The binder, an antibody Fv, covered a patch of beta strands and neighbouring loops on the Arm DNA-binding domain-containing protein from an unclassified Mucilaginibacter. This surface mixed aromatic and small side chains with several lysines.

Target sequence: MKTSQSFRVYFTIKSDKAKDGRAPLYAAVTVNKEKAFIALKQQISLSIWDFGKGAAKGTRDESRTVNAYLDEVRLSLGNCYKELLLKG

Starting design: VH: EVQLVESGGGLVQPGGSLRLSCAASGFTFSDTSTHWVRQAPGKGLEWVARINPDSGNTNYADSVKGRFTISADTSKNTAYLQMNSLRAEDTAVYYCARERDDDYYSNMAYWGQGTLVTVSS VL: DIQMTQSPSSLSASVGDRVTITCRASQDIIFLLAWYQQKPGKAPKLLIYSADSLESGVPSRFSGSGSGTDFTLTISSLQPEDFATYYCQQGQGGTWTFGQGTKVEIK

Backbone model:
């Protein structure tokens, strides 16, 4: 079991890899000082992305679908981390 | 060894045009961004433009949008900055810089030595 | 655009001093923050990437820390070759921005 206290998940898109106004989505995960990016295999419209919040902006159907997906990913990653702590 | 060599700087009058080149060696242009960064005399660094040669995606600082165009020719391992409608405030050393391959960190690991552009009457 | 604010703009220090430079982002950039060193007449040189990762060939007296919006570059024992200007930089959000720079001078 690790004694570490730090686990964070952020979402971002890589705008320099955008094609047709859509960019690949990633989860950036930190565990203490270790960092990793996980490709989520989704393409997100640049026009709806809020970089400061790490989420889609507004309440349109597309944005709500994206944000629901982000919620599912965050929950899944959090559960994996909790399971690893318990196996410790 | 990775090297970037800028060329094409010089003296130009306001309203004129100039094309800068960034020749690369020791690597091939790929799915990593190449940047132009400028530094006016006695001032700090200012990002100007970026191109990802695989996606074709470009972006520009607000101060140069509509006047500058970044491009790349992967067959020549060369990036270009076409500068039009030049102004006195565009006077600077222009650096070519490149991200490391497969790097998500959005930082510039390789730099050229710069080429001077002077815009003056 | 994400604004990067460095502090201080300049400082005077002696060889052997511990030097700390800060950088604040106007919005969360997670850990996507780099530090560069630039000497007069030379191109910038990457020192730190990912906020706290030391670039190959950079002396261990350089270190970085921070995440989110507040970041720090530390030189634990200043050497004569460390007198230079230091810049932070972010690339999240589709544009790249630098701090205004911090000049480290001999006292």
């Amino acid at each position: 079991m690790k004694t570490s206290q730090s686990f964070r998940v952020y979402f971002t898109i890589k705008s320099d890899k955008a094609k047709d106004g859509r960019a690949p989505l990633y989860a950036a995960v930190t565990v203490n000082k270790e960092k990793a990016f996980i490709a989520l295999k989704q393409q997100i419209s640049l026009s709806i992305w809020d970089f400061g919040k790490g989420a889609a902006k507004g309440t349109r159907d597309e944005s709500r679908t994206v944000n629901a997906y982000l919620d599912e990913v965050r929950l899944s990653l959090g559960n994996c981390y909790k399971e690893l702590l318990l196996k410790g | 060894e990775v090297q970037l060599v800028e060329s094409g700087g010089g003296l130009v009058q306001p309203g004129g045009s100039l094309r800068l080149s960034c020749a690369a060696s020791g690597f091939t242009f790929s799915d990593t961004s190449t940047h132009w960064v400028r530094q006016a005399p006695g001032k700090g660094l200012e990002w100007v433009a970026r191109i990802n040669p695989d996606s074709g995606n470009t972006n520009y600082a607000d101060s140069v949008k509509g006047r500058f165009t970044i491009s790349a020719d992967t067959s020549k391992n060369t990036a270009y900055l076409q500068m039009n409608s030049l102004r006195a405030e565009d006077t600077a050393v222009y650096y070519c810089a490149r991200e490391r391959d497969d790097d998500y960190y959005s930082n510039m690991a390789y730099w050229g030595q710069g080429t001077l552009v002077t815009v003056s009457s | 655009d994400i604004q990067m604010t460095q502090s201080p703009s300049s400082l005077s220090a002696s060889v052997g001093d511990r030097v700390t430079i800060t950088c604040r982002a106007s919005q969360d950039i997670i850990f996507l923050l780099a530090w560069y060193q630039q000497k007069p007449g030379k191109a910038p040189k990457l020192l730190i990437y990912s906020a706290d990762s030391l670039e190959s060939g950079v002396p261990s007296r350089f270190s970085g820390s921070g995440s989110g919006t507040d970041f720090t570059l530390t030189i634990s024992s200043l050497q004569p070759e460390d007198f230079a200007t230091y810049y932070c930089q972010q690339g999240q959000g589709g544009t790249w921005t630098f701090g205004q720079g911090t000049k480290v001078e001999i006292k």

Numbering runs sequentially along each chain, not by an antibody scheme. The target's strands presented Tyr10, Thr12, Tyr26, Ala28, Lys35 and Phe37, flanked by a charged loop carrying Lys14, Asp16 and Lys17 and another loop carrying Phe51. The heavy chain held the charged loop and reached Tyr26 and Phe37, while the light chain lay across the strands and met Phe51. Every structure and outcome here came from computational prediction, and none was measured in the laboratory.

## Heavy N57Q

The first mutant, heavy N57Q, ranked far lower than the starting design. Heavy Asn57, in CDR-H2, had rested against target Asp16. Glutamine keeps the amide and adds only a methylene, which hinted at a tight fit, but the complex could no longer be modelled reliably enough to tell.

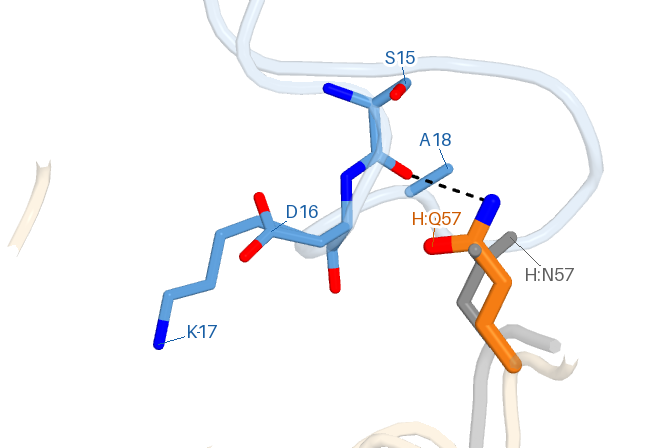
Heavy N57Q, with the old side chain in gray, the new one in orange, and target Ser15, Asp16, Lys17 and Ala18 in blue. These views use one predicted model apiece and draw its polar contacts as dashes; the text follows the consensus of the predictions, so the two can differ.

## Light F31Y

With light F31Y, predicted binding was much weaker than at the start. Light Phe31, in CDR-L1, had nestled among target Ala28, Lys35 and Phe37, and the mutant had no dependable placement. An added hydroxyl may be hard to bury in that largely nonpolar spot.

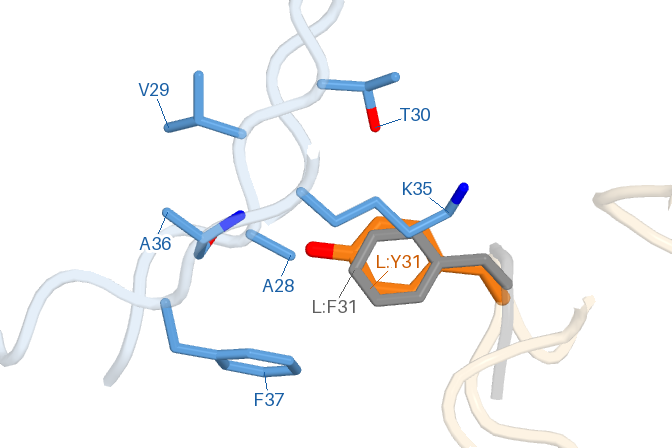
Light F31Y with target Ala28, Thr30, Lys35 and Phe37.

## Light I30V

Light I30V was a poorer predicted binder than the starting design. Valine still touched target Tyr10, but being a carbon smaller, it probably covered the ring less well. Elsewhere, heavy Tyr104 picked up target Thr12, while heavy Ser55 and light Ser50 lost their packing against target Lys19 and Lys35, respectively.

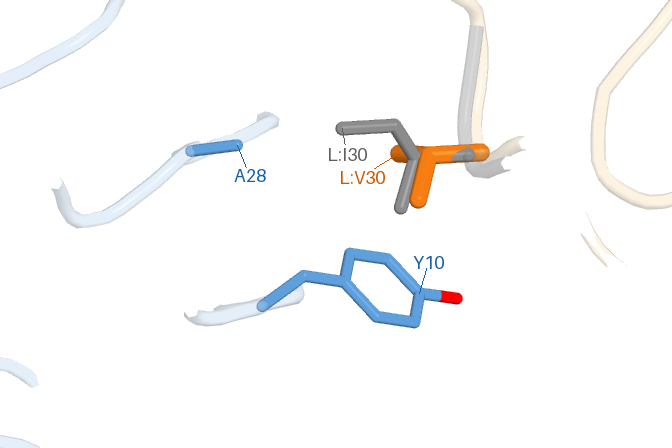
Light I30V beside target Tyr10 and Ala28.

## Heavy Y104W

Heavy Y104W left predicted binding about unchanged, so the starting design stayed. Like the tyrosine, this CDR-H3 tryptophan lay against target Tyr26 and Phe37, and it also reached target Lys14. Heavy Ser55 meanwhile drew away from target Lys17 and Lys19. The larger ring fitted but brought no net benefit.

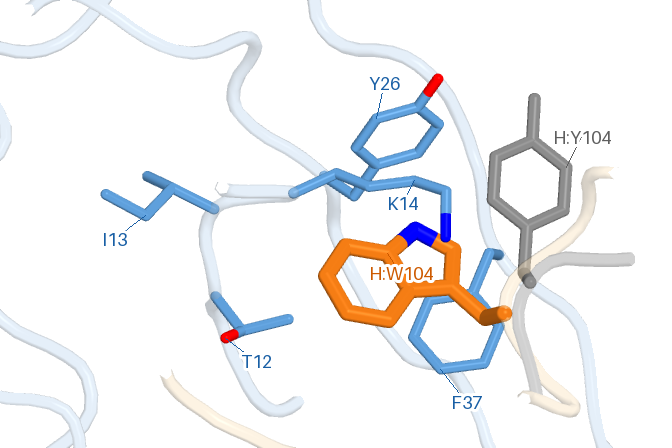
Heavy Y104W among target Thr12, Lys14, Tyr26 and Phe37.

## Heavy Y104R

The modelled interaction got far weaker than the start's with heavy Y104R, and no trustworthy structure emerged. The swap took a ring away from target Tyr26 and Phe37 and would bring a positive charge near target Lys14. Either could have contributed.

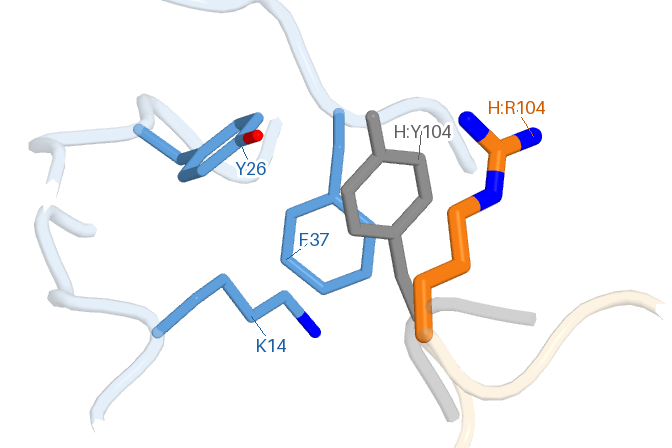
Heavy Y104R with target Lys14, Tyr26 and Phe37.

## Heavy N52L/N57S/Y105G

Heavy N52L/N57S/Y105G ranked far below the starting design. Both asparagines had touched target Asp16, with heavy Asn52 hydrogen bonding to its backbone, and heavy Tyr105 had leaned on target Phe37. The new arrangement was too uncertain to read, and the loss could not be pinned on one swap.

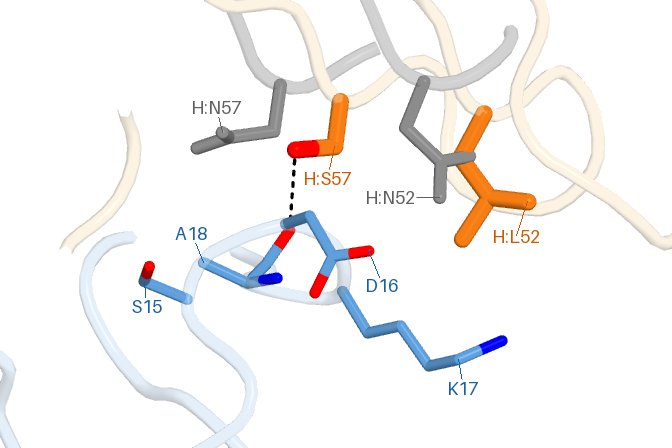
Heavy N52L/N57S beside target Ser15, Asp16, Lys17 and Ala18.

## Heavy N57V

Heavy N57V was expected to reduce affinity sharply from the start. It replaced the amide beside target Asp16 with a branched, nonpolar group, and the Fv found no convincing position. Taken with the glutamine result, this suggested that both the length and the polarity of asparagine suited the site.

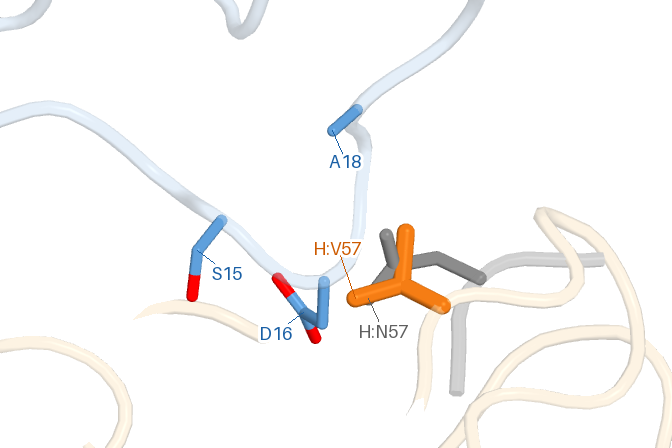
Heavy N57V near target Ser15, Asp16 and Ala18.

## Light S50T/Q92R/G94Y

Light S50T/Q92R/G94Y was a much poorer predicted binder than the start. Light Ser50 had contacted target Lys35, light Gln92 had met target Phe51, and light Gly94 had just grazed target Ser15. Extra bulk, or positive charge facing a lysine-rich target, might have been responsible, but there was no reliable complex to inspect.

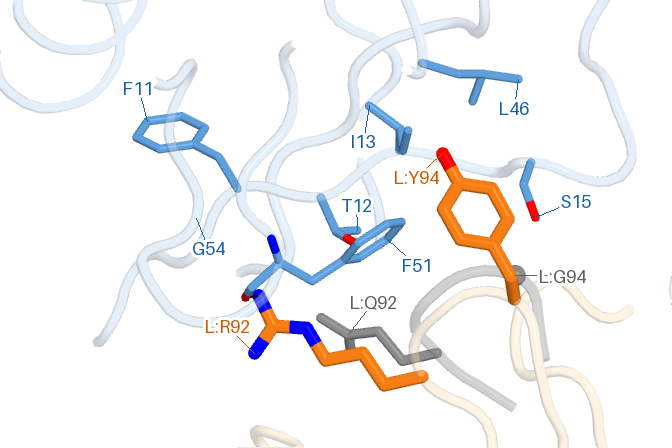
Light Q92R/G94Y with target Thr12, Ser15 and Phe51.

## Heavy N52Y/Y104L with light G94L

Combining heavy N52Y/Y104L with light G94L made predicted binding stronger, and this mutant replaced the start as the best design so far. Heavy Tyr52 gave up the asparagine's hydrogen bond and lay against target Asp16 and Lys17. Heavy Leu104 kept target Tyr26 and Phe37, adding packing and a backbone hydrogen bond with target Lys14. Light Leu94 reached target Phe51, a natural partner for a hydrophobic side chain.

Heavy Tyr105 also gained a hydrogen bond to the backbone of target Lys35. On the other hand, heavy Asp31 lost its salt bridge to target Lys17, and heavy Ser55 let go of target Asp16 and Lys17. Broader nonpolar contact may have outweighed those losses, though no single swap could be credited.

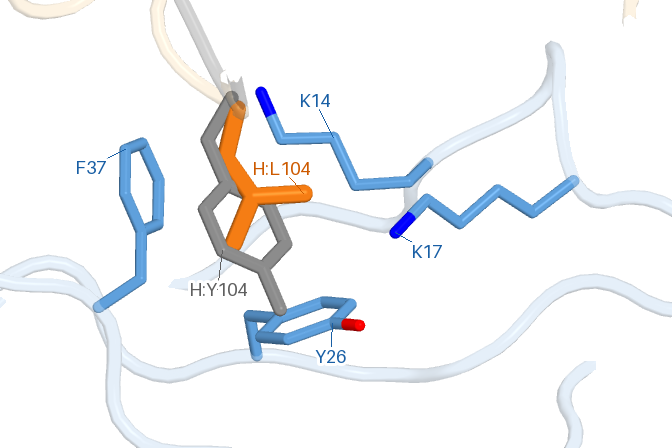
Heavy Y104L among target Lys14, Lys17, Tyr26 and Phe37.

## Heavy L104D

Heavy L104D ranked lower than that triple mutant. Aspartate retained the contacts with target Lys14 and formed a salt bridge to target Lys17, and heavy Ser55 regained its bond to the backbone of target Asp16. However, the packing against target Tyr26 and Phe37 disappeared. Covering those rings seemed to be worth more than a new charge pair.

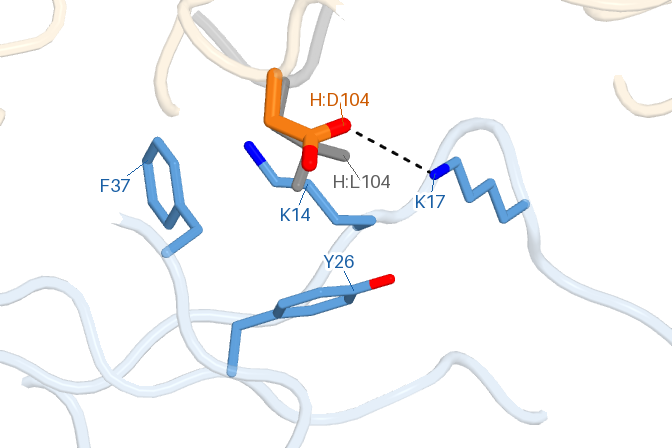
Heavy L104D with target Lys14, Lys17, Tyr26 and Phe37.

## Light I30F

Light I30F gave a better predicted binder and was carried forward. The partner was still target Tyr10, and the order of valine, isoleucine and phenylalanine suggested that this ring favored a larger hydrophobic neighbour.

The heavy chain's contacts shifted too, which may have contributed. Its Ser55 and Asn57 formed hydrogen bonds to the backbone of target Asp16 and Ala18, respectively, and its Asp102 paired with target Lys14. Some packing by heavy Arg50 and Asn57 was lost, as was the backbone bond from heavy Leu104.

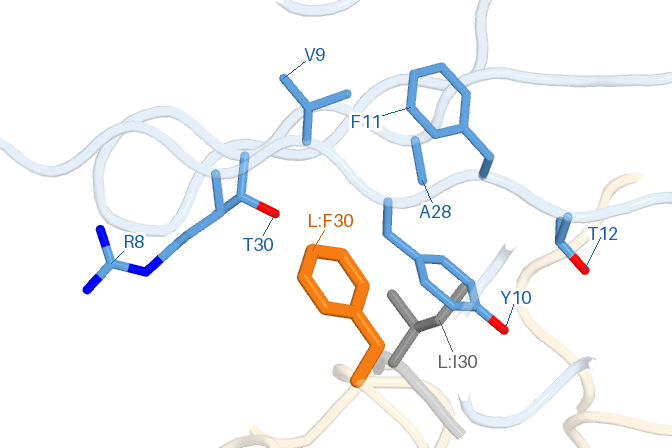
Light I30F with target Arg8, Tyr10, Thr12, Ala28 and Thr30.

## Heavy Y52L

Compared with the best design so far, heavy Y52L weakened the modelled interaction. Leucine touched target Asp16 and Lys17 just as tyrosine had, so the contacts did not explain the drop. A broad, flat ring may simply fit that loop better.

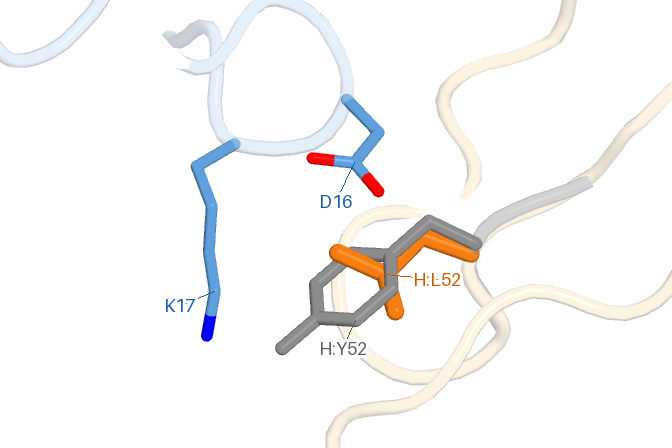
Heavy Y52L beside target Asp16 and Lys17.

## Heavy S55I/L104I with light G93D

Predicted binding was far weaker for heavy S55I/L104I with light G93D, which yielded no credible complex. The swaps removed the hydroxyl of heavy Ser55, a residue bonded to the backbone of target Asp16, and altered the branching against target Lys14, Tyr26 and Phe37. They also put a charge where light Gly93 had skimmed target Phe51. These effects could not be separated.

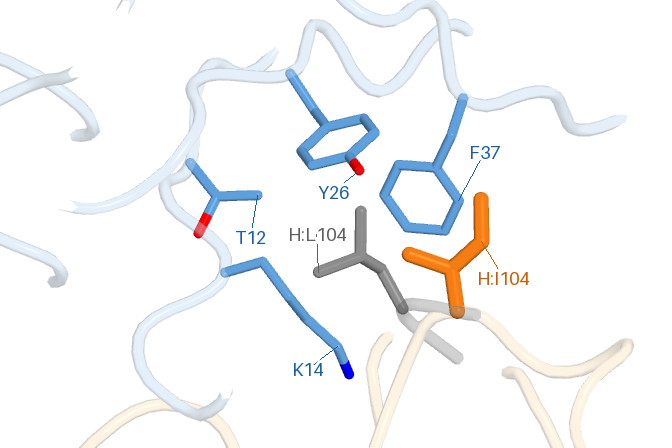
Heavy L104I among target Thr12, Lys14, Tyr26 and Phe37.

## Heavy Y52D

Heavy Y52D was expected to reduce affinity. The aspartate stayed against target Asp16 and Lys17, and both it and heavy Asp54 formed salt bridges to that lysine. Yet heavy Asp52 and Asp102 now sat near the like charge of target Asp16, although heavy Glu99 no longer did, and heavy Arg50 lost a hydrogen bond to target Ser15. Repulsion and the missing ring plausibly outweighed the gains.

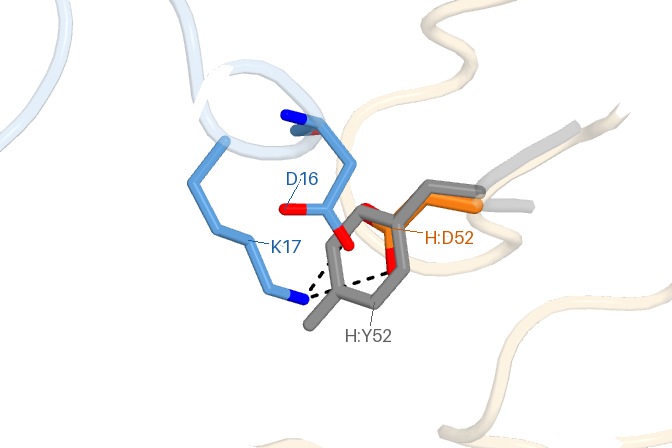
Heavy Y52D with target Asp16 and Lys17.

## Heavy Y105N with light F30N/D52N

The mutant carrying heavy Y105N and light F30N/D52N ranked lower than the best design so far. Heavy Asn105 scarcely reached target Phe37 and lacked the tyrosine's bond to the backbone of target Lys35. Light Asn30 still met target Tyr10, while light Asn52 traded a salt bridge with target Lys35 for a hydrogen bond and left target Lys33. Heavy Asp102 also lost its bridges to target Lys14 and Lys17, though heavy Glu99 picked up the former. Any of the swaps could have been at fault.

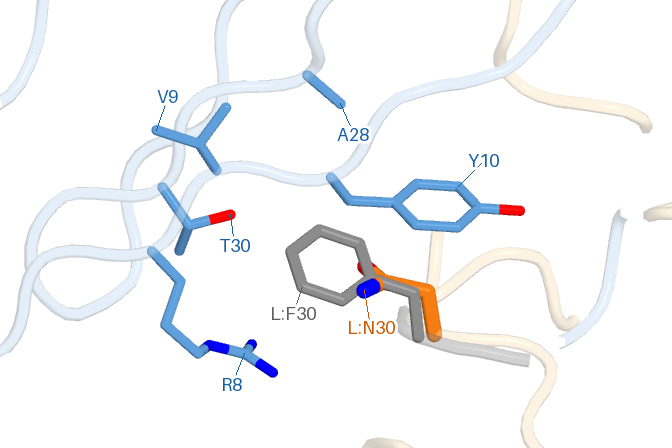
Light F30N near target Arg8, Tyr10, Ala28 and Thr30.

## Light L32W

The modelled interaction got stronger with light L32W, and the swap was kept. Leucine had only brushed target Tyr10, whereas tryptophan settled onto target Thr12 and Ala28. Those small side chains probably left room that the indole could fill. Its neighbours gained as well, with light Phe30 reaching target Gly52 and Gly54, and light Phe31 reaching target Thr30.

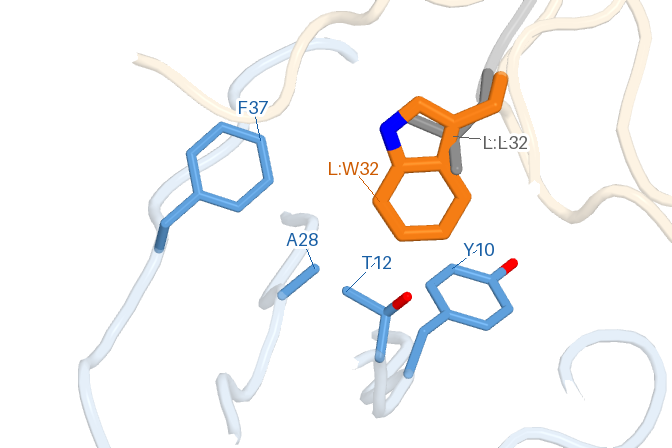
Light L32W among target Tyr10, Thr12, Ala28 and Phe37.

## Light D52Y

Light D52Y was a far poorer predicted binder than the best design so far. Tyrosine preserved this CDR-L2 position's contact with target Lys33 but could not replace the salt bridge to target Lys35. That pointed to the charge as important, in keeping with the lower rank of the mutant that included light D52N.

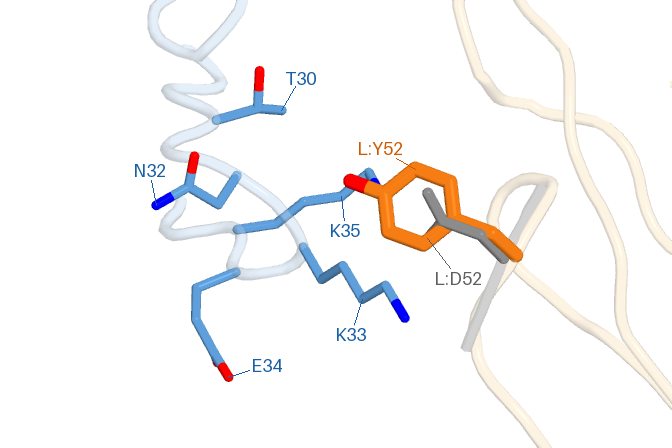
Light D52Y beside target Lys33, Glu34 and Lys35.

## What the predictions favored

The best design overall carried heavy N52Y/Y104L and light I30F/L32W/G94L. It ranked far higher than the start, and its interface was predicted with confidence.

Final design: VH: EVQLVESGGGLVQPGGSLRLSCAASGFTFSDTSTHWVRQAPGKGLEWVARIYPDSGNTNYADSVKGRFTISADTSKNTAYLQMNSLRAEDTAVYYCARERDDDLYSNMAYWGQGTLVTVSS VL: DIQMTQSPSSLSASVGDRVTITCRASQDIFFWLAWYQQKPGKAPKLLIYSADSLESGVPSRFSGSGSGTDFTLTISSLQPEDFATYYCQQGQGLTWTFGQGTKVEIK

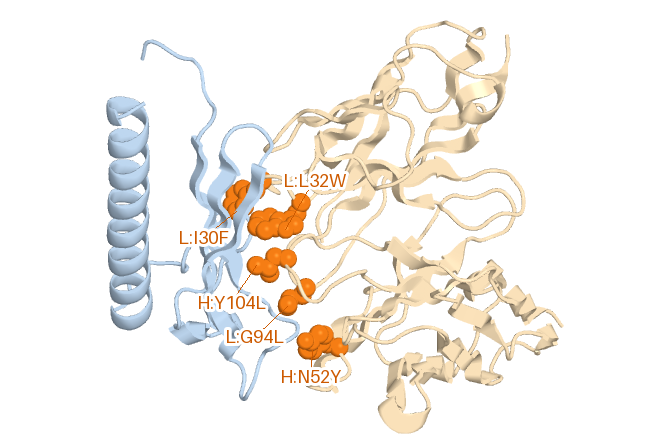
The whole final complex, with the target in pale blue, the binder in pale orange and the side chains changed from the start as orange spheres.

Over the target's strands, the predictions favored a run of aromatics from the light chain: Phe30 on target Tyr10, Phe31 among target Ala28, Lys35 and Phe37, and Trp32 over target Thr12 and Ala28. Target Tyr26 and Phe37 suited an uncharged, hydrophobic or aromatic residue at heavy position 104, with heavy Tyr105 alongside. Light Gln92 and Leu94 covered target Phe51, though neither was tested alone.

Around that core, the predictions favored light Asp52 opposite target Lys35, and heavy Tyr52 and Asn57 against the loop bearing target Asp16. In the final model, heavy Ser33, Arg50 and Ser55 added hydrogen bonds to that loop, and heavy Asp102 bridged to target Lys14 and Lys17.

The changes to avoid were a charge at heavy 104, leucine or aspartate in place of heavy Tyr52, a longer or nonpolar replacement for heavy Asn57, a smaller residue at light 30, a hydroxyl on light Phe31, and loss of the acid at light 52. Even on this lysine-rich surface, new salt bridges did not improve predicted binding when they came at the cost of a well-placed ring or hydrophobic side chain.